Biochemist: The target is a DUF3785 domain-containing protein from Bacillota.

Target sequence: MNYIFKYEDKEIKLSKDNLIEVINDEEMPIEDINIETIIKLLNEGEDVKFEKAYYSTPCEKCDSNFKEKRNISEYLEYYFYVYTKDNKFVISDISKEYENLTYNRLELEGKVDNSYIVTVIVCANCNEYLVQIEEIEV

Starting minibinder: QSAIEALRELAKELFPDYPGPRERIEALLDLLEDDSSPFSDEEKDEIADNLRKKIEDYAEREKRSR

Computed backbone of the complex, before any changes:
């Protein structure tokens, strides 16, 4: 399973083969999420669009190729929310099933109890990527 | 720089108790304020504008999702 998108006329593929790591929140990890879950969500998602982002951490894989190291690196990034119940995945804000729902309504109905931001960060040079999953206050 | 200070305040408002995304934003802002960095003023302006758009998008999307 993979996710394919275009950026500035380049086609970029996200799969297990070019994944660096899924960083699942160390203090409050989601028990049943993995890269296949994330790729499925991206493929089913509404209006998924990767955009340029800058970070102060250089690409882990490209670092040896840039002798003249700049402290800020260019990435392609997309983020979305994932909502859980008892540390297990329930729904994402990009899922079709979330259409016309809100977190607050689902929480009131007892269907969710926590929220995470999921950030997919793709190196603009080598297209290797990482995924950060971080608990956030909702 | 007052533009950078405004961005710091917005990041604190968006992520008051969860430091992950805020820490990455603030680390970038620290490098933009560093006069010894290898970036031109034009490059710094581009990076800052990109970051402003991202912070504004966070705010808009959180409003819509809640």
């Amino acid at each position: 399973m993979n996710y394919i998108f275009k950026y500035e006329d380049k086609e970029i593929k996200l799969s297990k083969d070019n994944l660096i790591e899924v960083i699942n929140d160390e203090e409050m990890p989601i028990e049943d999420i993995n890269i296949e879950t994330i790729i499925k969500l991206l493929n089913e998602g509404e209006d998924v669009k990767f955009e340029k982002a800058y970070y102060s951490t250089p690409c882990e894989k490209c670092d040896s190729n840039f002798k003249e190291k700049r402290n800020i690196s260019e990435y392609l990034e997309y983020y979305f929310y994932v909502y859980t119940k008892d540390n297990k995945f329930v729904i994402s804000d990009i899922s079709k099933e979330y259409e016309n729902l809100t977190y607050n309504r689902l929480e009131l109905e007892g269907k969710v109890d926590n929220s995470y931001i999921v950030t997919v960060i793709v190196c603009a040079n080598c297209n290797e990527y990482l995924v950060q999953i971080e608990e956030i206050e909702v | 720089q007052s533009a950078i200070e405004a961005l710091r305040e917005l990041a604190k408002e968006l992520f008051p108790d969860y430091p992950g995304p805020r820490e990455r934003i603030e680390a970038l802002l620290d490098l933009l304020e560093d006069d010894s960095s290898p970036f031109s003023d034009e490059e710094k302006d581009e990076i800052a504008d990109n970051l402003r758009k991202k912070i504004e998008d966070y705010a808009e999307r959180e409003k819509r999702s809640r």

Structural biologist: The structures and outcomes we discuss are computed predictions about the interface, not measurements.

Biochemist: What do the binder mutations Leu31Val, in helix 2, and Asp57Gly, in helix 3, do?

Structural biologist: Predicted binding is stronger, making this the current lead. Valine stays against the target's Asn71 and Ile72 but leaves Ser56. Glycine gives up a side-chain hydrogen bond to the target's Tyr79 and keeps the backbone one. Those lost contacts seem dispensable, but they don't explain the gain.

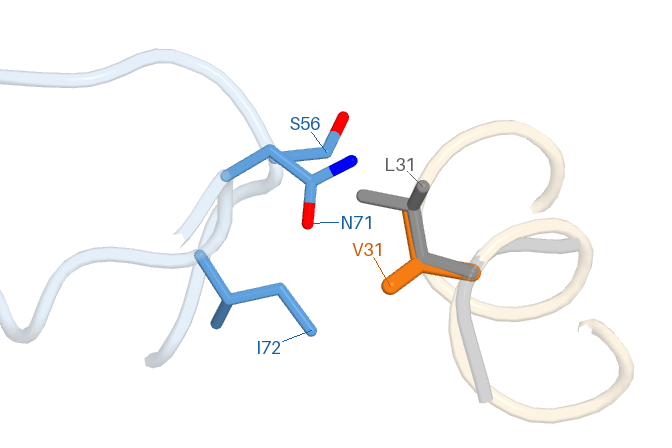
Leu31Val, with the old side chain gray, the new one orange, and target Ser56, Asn71 and Ile72 blue. Here and below, any dashes link polar atoms that lie close in one sampled model; the text counts only contacts that most of the models share.

Biochemist: And Pro21Asn, in helix 2?

Structural biologist: It weakens predicted binding. Proline rests against the target's Glu134; asparagine hydrogen-bonds to it, but binder Arg24 loses its salt bridge there, perhaps a poor exchange.

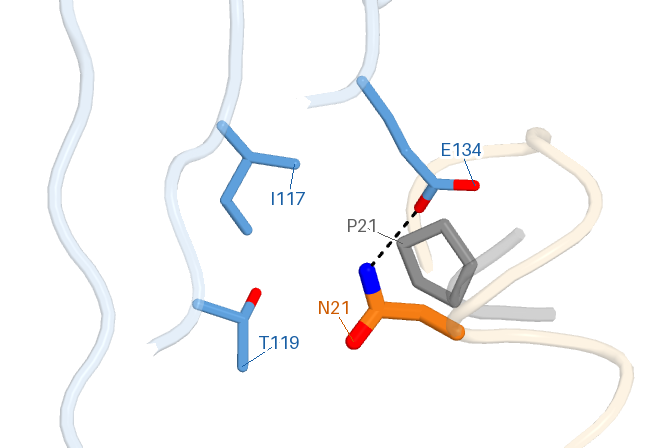
Pro21Asn beside target Ile117, Thr119 and Glu134.

Biochemist: What about Asp17His, Pro38Leu and Arg61Leu together?

Structural biologist: Predicted binding strengthens, and all three join the current lead. Loop residue His17 removes a negative charge beside the target's Glu137 and hydrogen-bonds to its backbone. Leu38, like proline, touches target Arg70. Leu61, in helix 3, sheds arginine's hydrogen bonds and salt bridge to target Asp93 but still meets Tyr79 and Tyr81. Binder Tyr18 also gains contact with target Tyr81 and Ile117. Relieving repulsion plausibly helps, though no mutation is isolated.

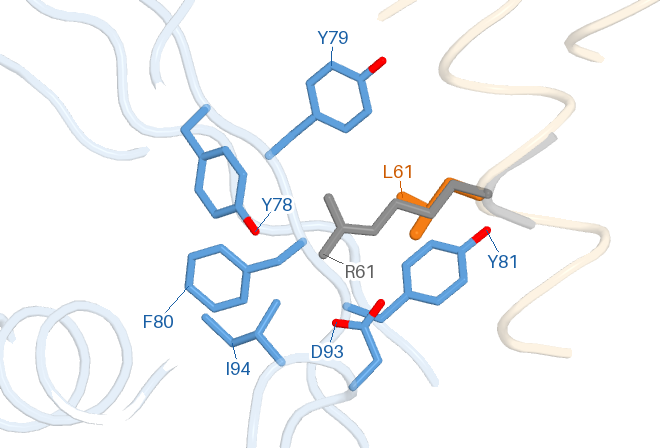
Arg61Leu near target Tyr79, Tyr81 and Asp93.

Biochemist: How does Tyr58Phe fare in helix 3?

Structural biologist: Predicted binding is about the same, so tyrosine stays. Either ring lies against the target's Tyr79 and Ile117, suggesting that the hydroxyl adds little.

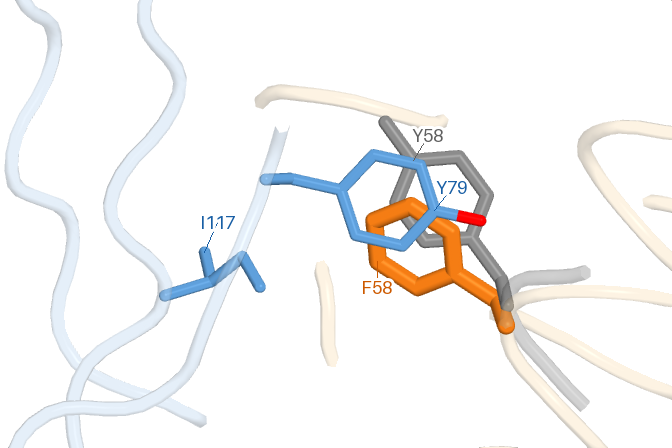
Tyr58Phe with target Tyr79 and Ile117.

Biochemist: And Leu61Phe?

Structural biologist: Again, no real change in predicted binding. Phenylalanine keeps the target's Tyr81 but loses Tyr79, and binder Ser65 loses contacts too. The ring offers no apparent advantage, and leucine remains.

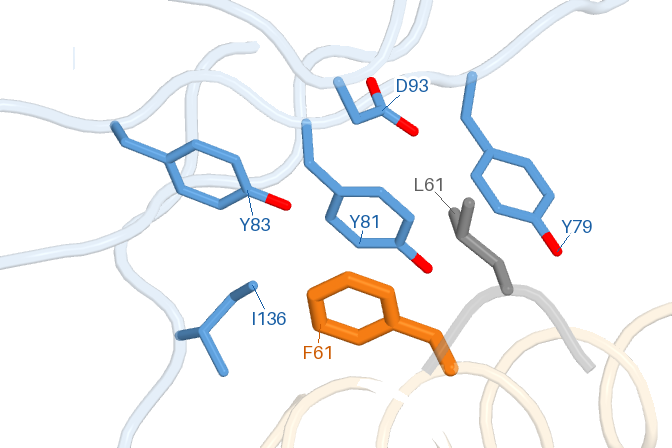
Leu61Phe near target Tyr79 and Tyr81.

Biochemist: What happens with His17Tyr, Ala27Tyr and Tyr58Trp?

Structural biologist: That combination has far weaker predicted binding. Tyr17 loses histidine's side-chain hydrogen bond to the target's Glu137 and its contact with Val138. Tyr27, in helix 2, presses on target Ser56, which alanine only grazes. Trp58 keeps its neighbors but loses a backbone hydrogen bond to target Tyr79. The combined bulk may unseat the binder, whose Ser65 also loses hydrogen bonds.

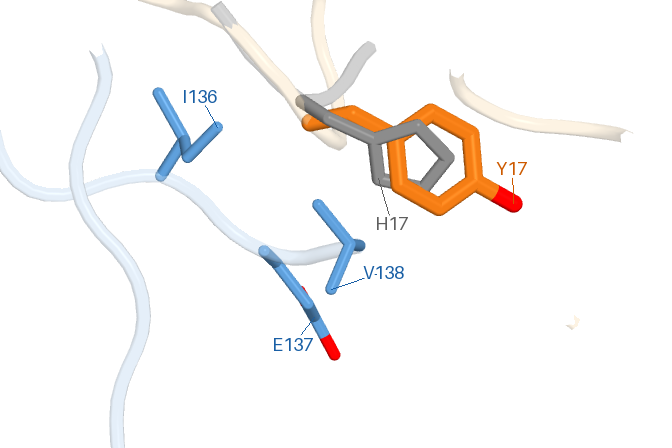
His17Tyr alongside target Ile136, Glu137 and Val138.

Biochemist: The next round is Leu28Val, in helix 2.

Structural biologist: With valine, predicted binding is stronger, and this becomes the current lead. The side chain trades the target's Tyr54 for Tyr55 and keeps Ile72, while binder Ile47 regains contact with Ile72. A smaller hydrophobic residue may let both helices settle there, outweighing the hydrogen bonds lost at binder Ser65.

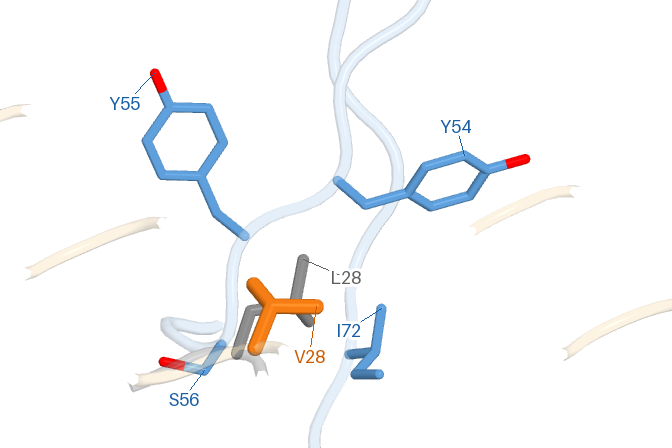
Leu28Val among target Tyr54, Tyr55 and Ile72.

Biochemist: What about Gly20Met with Glu46Val?

Structural biologist: The pair weakens predicted binding. Methionine, in helix 2, adds contact with the target's Glu134. In helix 3, however, valine cannot make glutamate's salt bridge to target Lys52 or its hydrogen bond to Tyr54. That loss is the likelier cause.

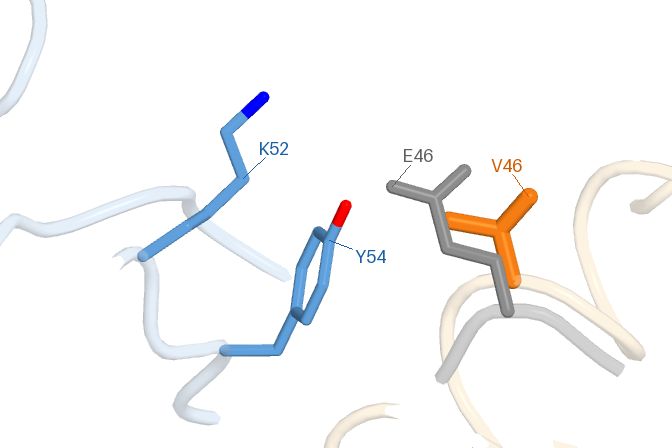
Glu46Val beside target Lys52 and Tyr54.

Biochemist: And Glu56Gly with Tyr58Val, both in helix 3?

Structural biologist: Predicted binding comes out weaker. Binder position 56 has no lasting target contact either way, though glycine could loosen the helix. Val58 still meets the target's Tyr79 but no longer Ile117, so a ring's reach may matter.

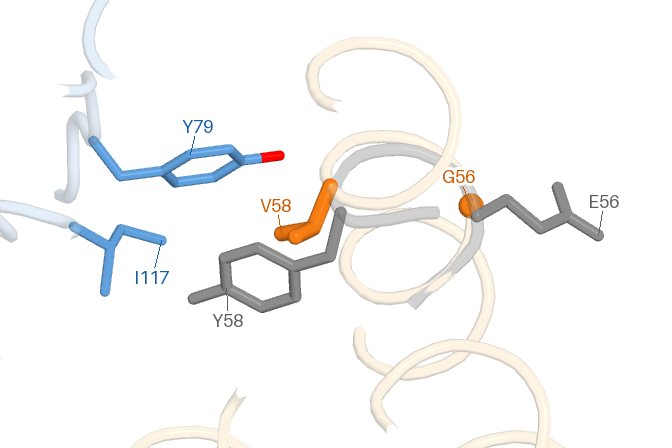
Tyr58Val and Glu56Gly, with target Tyr79 and Ile117.

Biochemist: How does Ser65Asn do, at the end of that helix?

Structural biologist: Predicted binding is essentially unchanged, so serine stays. Both residues touch the target's Tyr81 and make a backbone hydrogen bond with Tyr103. Asparagine leaves target Val138 and adds hydrogen bonds to Tyr83, Asp93 and Tyr98. These may only repay the cost of stripping water from polar groups.

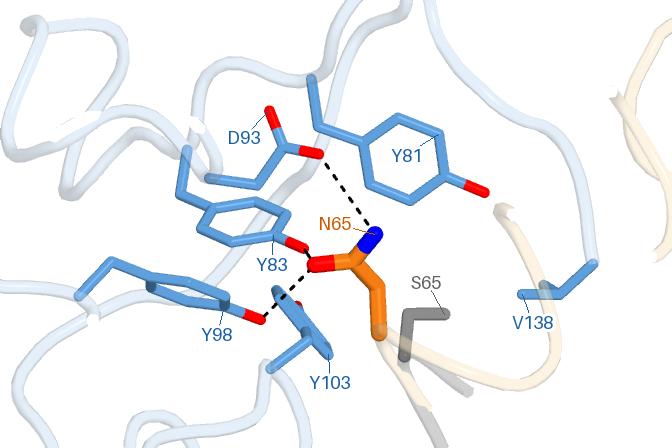
Ser65Asn near target Tyr81, Tyr83, Asp93, Tyr98 and Tyr103.

Biochemist: What about Leu38Glu and Arg66Met?

Structural biologist: Together they give weaker predicted binding. Glu38 gains the target's Lys69, without a salt bridge, and loses leucine's packing against Arg70. At the binder's C-terminus, methionine touches target Tyr103 and Val138 but lacks arginine's side-chain hydrogen bonds to Asn104 and Val138. Either loss could be responsible.

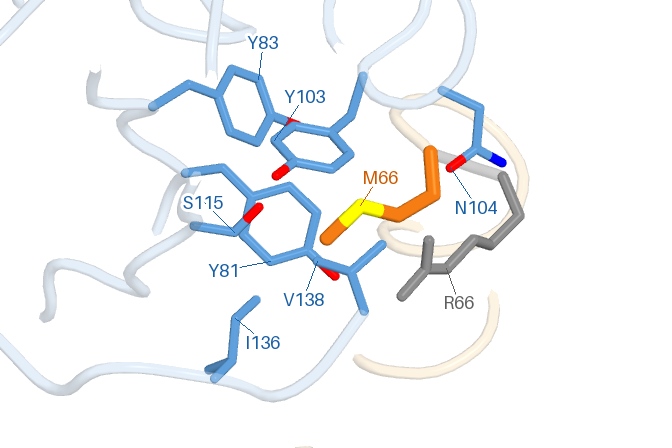
Arg66Met with target Tyr103, Asn104 and Val138.

Biochemist: And Val31Met with Leu32Val, in helix 2?

Structural biologist: Predicted binding weakens. Methionine reaches the target's Ser56, as the original leucine does, while the shorter Val32 nearly loses Ile72. Thinner hydrophobic cover over that isoleucine may be the cost, or extra bulk at position 31.

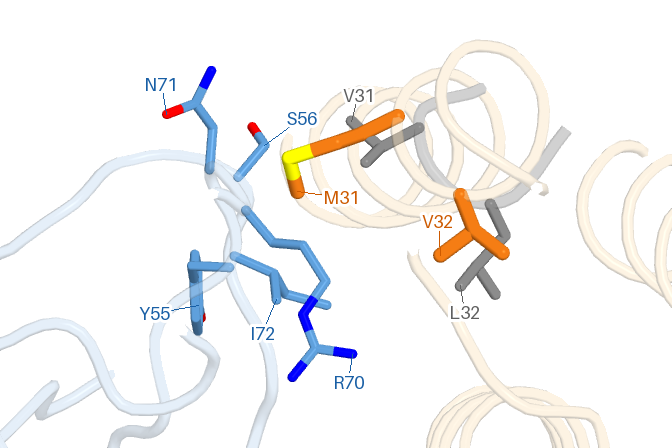
Val31Met and Leu32Val near target Ser56, Asn71 and Ile72.

Biochemist: What comes of Phe39Tyr, Asn50Val and Arg66Gln?

Structural biologist: Weaker predicted binding than the current lead. Loop residue Tyr39 keeps the target's Arg70 and Ile72 and adds a hydrogen bond to Asn71's backbone. Val50, in helix 3, still touches target Tyr54 but cannot make asparagine's bond to Lys52's backbone. Gln66 loses target Val138 and the side-chain bond to Asn104. The lost hydrogen bonds may outweigh the new one.

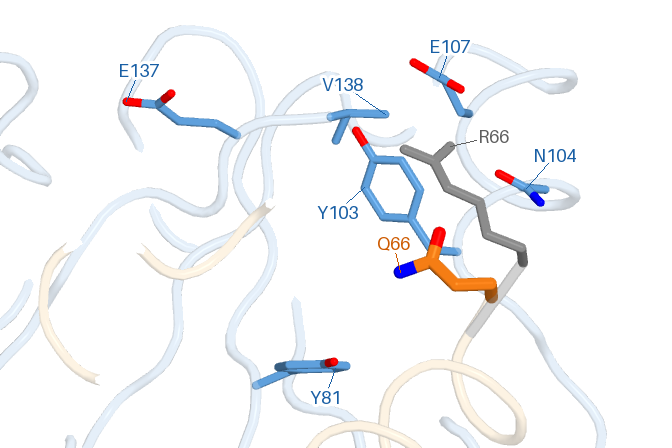
Arg66Gln near target Tyr103, Asn104 and Val138.

Biochemist: How about Gly20Tyr, Val28Tyr and Tyr58Phe?

Structural biologist: Predicted binding is far weaker, and the binder cannot be placed reliably enough to read contacts. Since Tyr58Phe alone makes little difference in an earlier lead, suspicion falls on the new tyrosines. They could crowd the target's Glu134, near binder position 20, or its Tyr55 and Ile72, where Val28 fits.

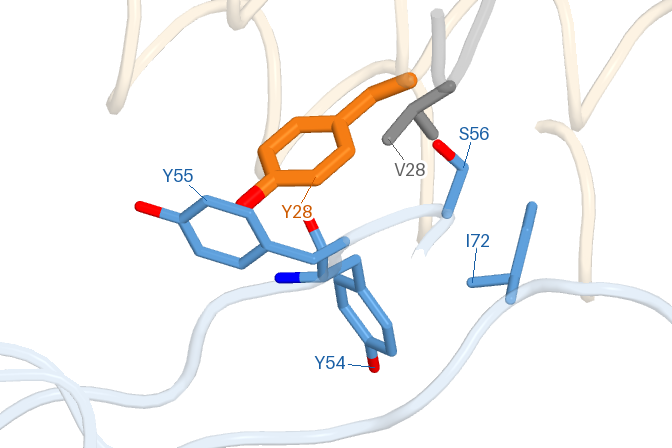
Val28Tyr overlaid on the earlier design's pose, with target Tyr54, Tyr55, Ser56 and Ile72.

Biochemist: And Pro21Arg?

Structural biologist: It makes predicted binding far weaker. Proline now just brushes the target's Glu134, whereas arginine forms a salt bridge with it, hydrogen-bonds to Thr119 and lies against Ile117. But binder Tyr18 loses both target Ile117 and Tyr81, so arginine may displace a more valuable ring. Asparagine also fares worse here, so proline may help shape this region.

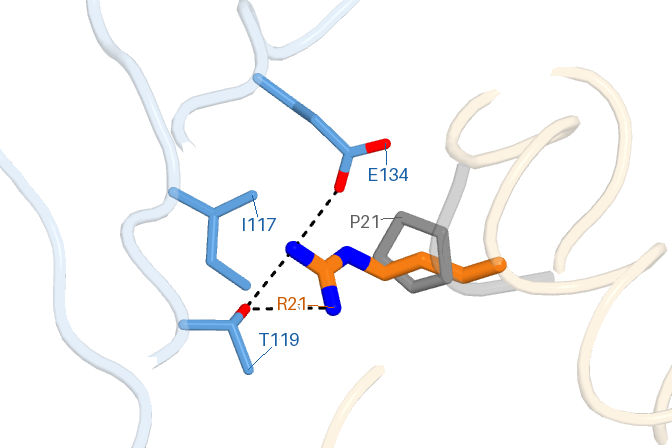
Pro21Arg with target Ile117, Thr119 and Glu134.

Biochemist: What about Val31Ile with Lys54Asp?

Structural biologist: Far weaker binding is predicted. Isoleucine adds contact with the target's Ser56, while binder Ile47 loses target Ile72. In helix 3, aspartate hydrogen-bonds to target Tyr79 but replaces lysine's salt bridge to Glu77 with like charges side by side. That repulsion is the likeliest cause, although neither mutation is tested alone.

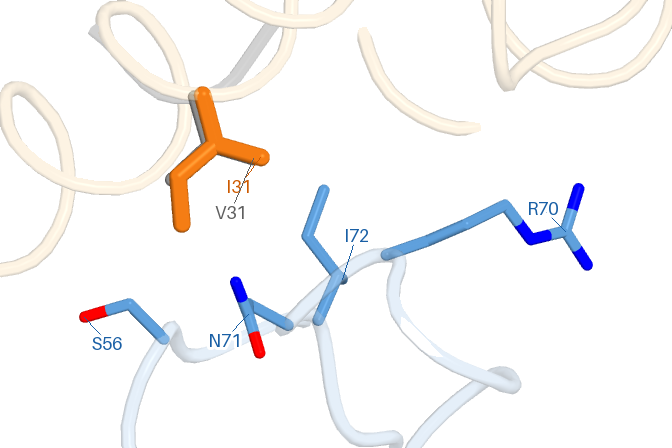
Val31Ile beside target Ser56, Asn71 and Ile72.

Biochemist: Which design is best overall?

Structural biologist: The one carrying Asp17His, Leu28Val, Leu31Val, Pro38Leu, Asp57Gly and Arg61Leu. Its predicted binding is far stronger than the starting design's, and the interface is modelled with confidence.

Final sequence: QSAIEALRELAKELFPHYPGPRERIEAVLDVLEDDSSLFSDEEKDEIADNLRKKIEGYAELEKRSR

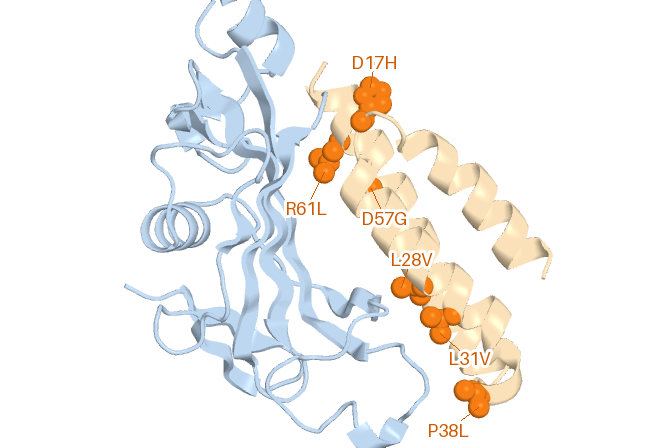
The final complex, with the target pale blue, the binder pale orange and the changed side chains as orange spheres.

Biochemist: So what does this target want from a binder?

Structural biologist: The predictions favor hydrophobic cover over two patches. Binder Val28, Val31, Leu32, Phe39 and Ile47 surround the target's Ile72, with compact side chains preferred at 28 and probably 31. Binder Tyr18, Tyr58 and Leu61 cover the target's Tyr79, Tyr81 and Ile117; tyrosine or phenylalanine serves at 58, leucine or phenylalanine at 61.

They also favor matched charges, pairing binder Arg24, Glu43, Glu46 and Lys54 with target Glu134, Arg70, Lys52 and Glu77, respectively. Binder His17, Asn50 and Arg66 supply hydrogen bonds to the target's backbone.

They disfavor replacing binder Pro21 with asparagine or arginine and, judging from combined mutations, placing acids beside target Glu77 or Glu137 or adding bulky rings along helix 2. Extra contacts are no guarantee of stronger predicted binding, especially when they displace existing ones.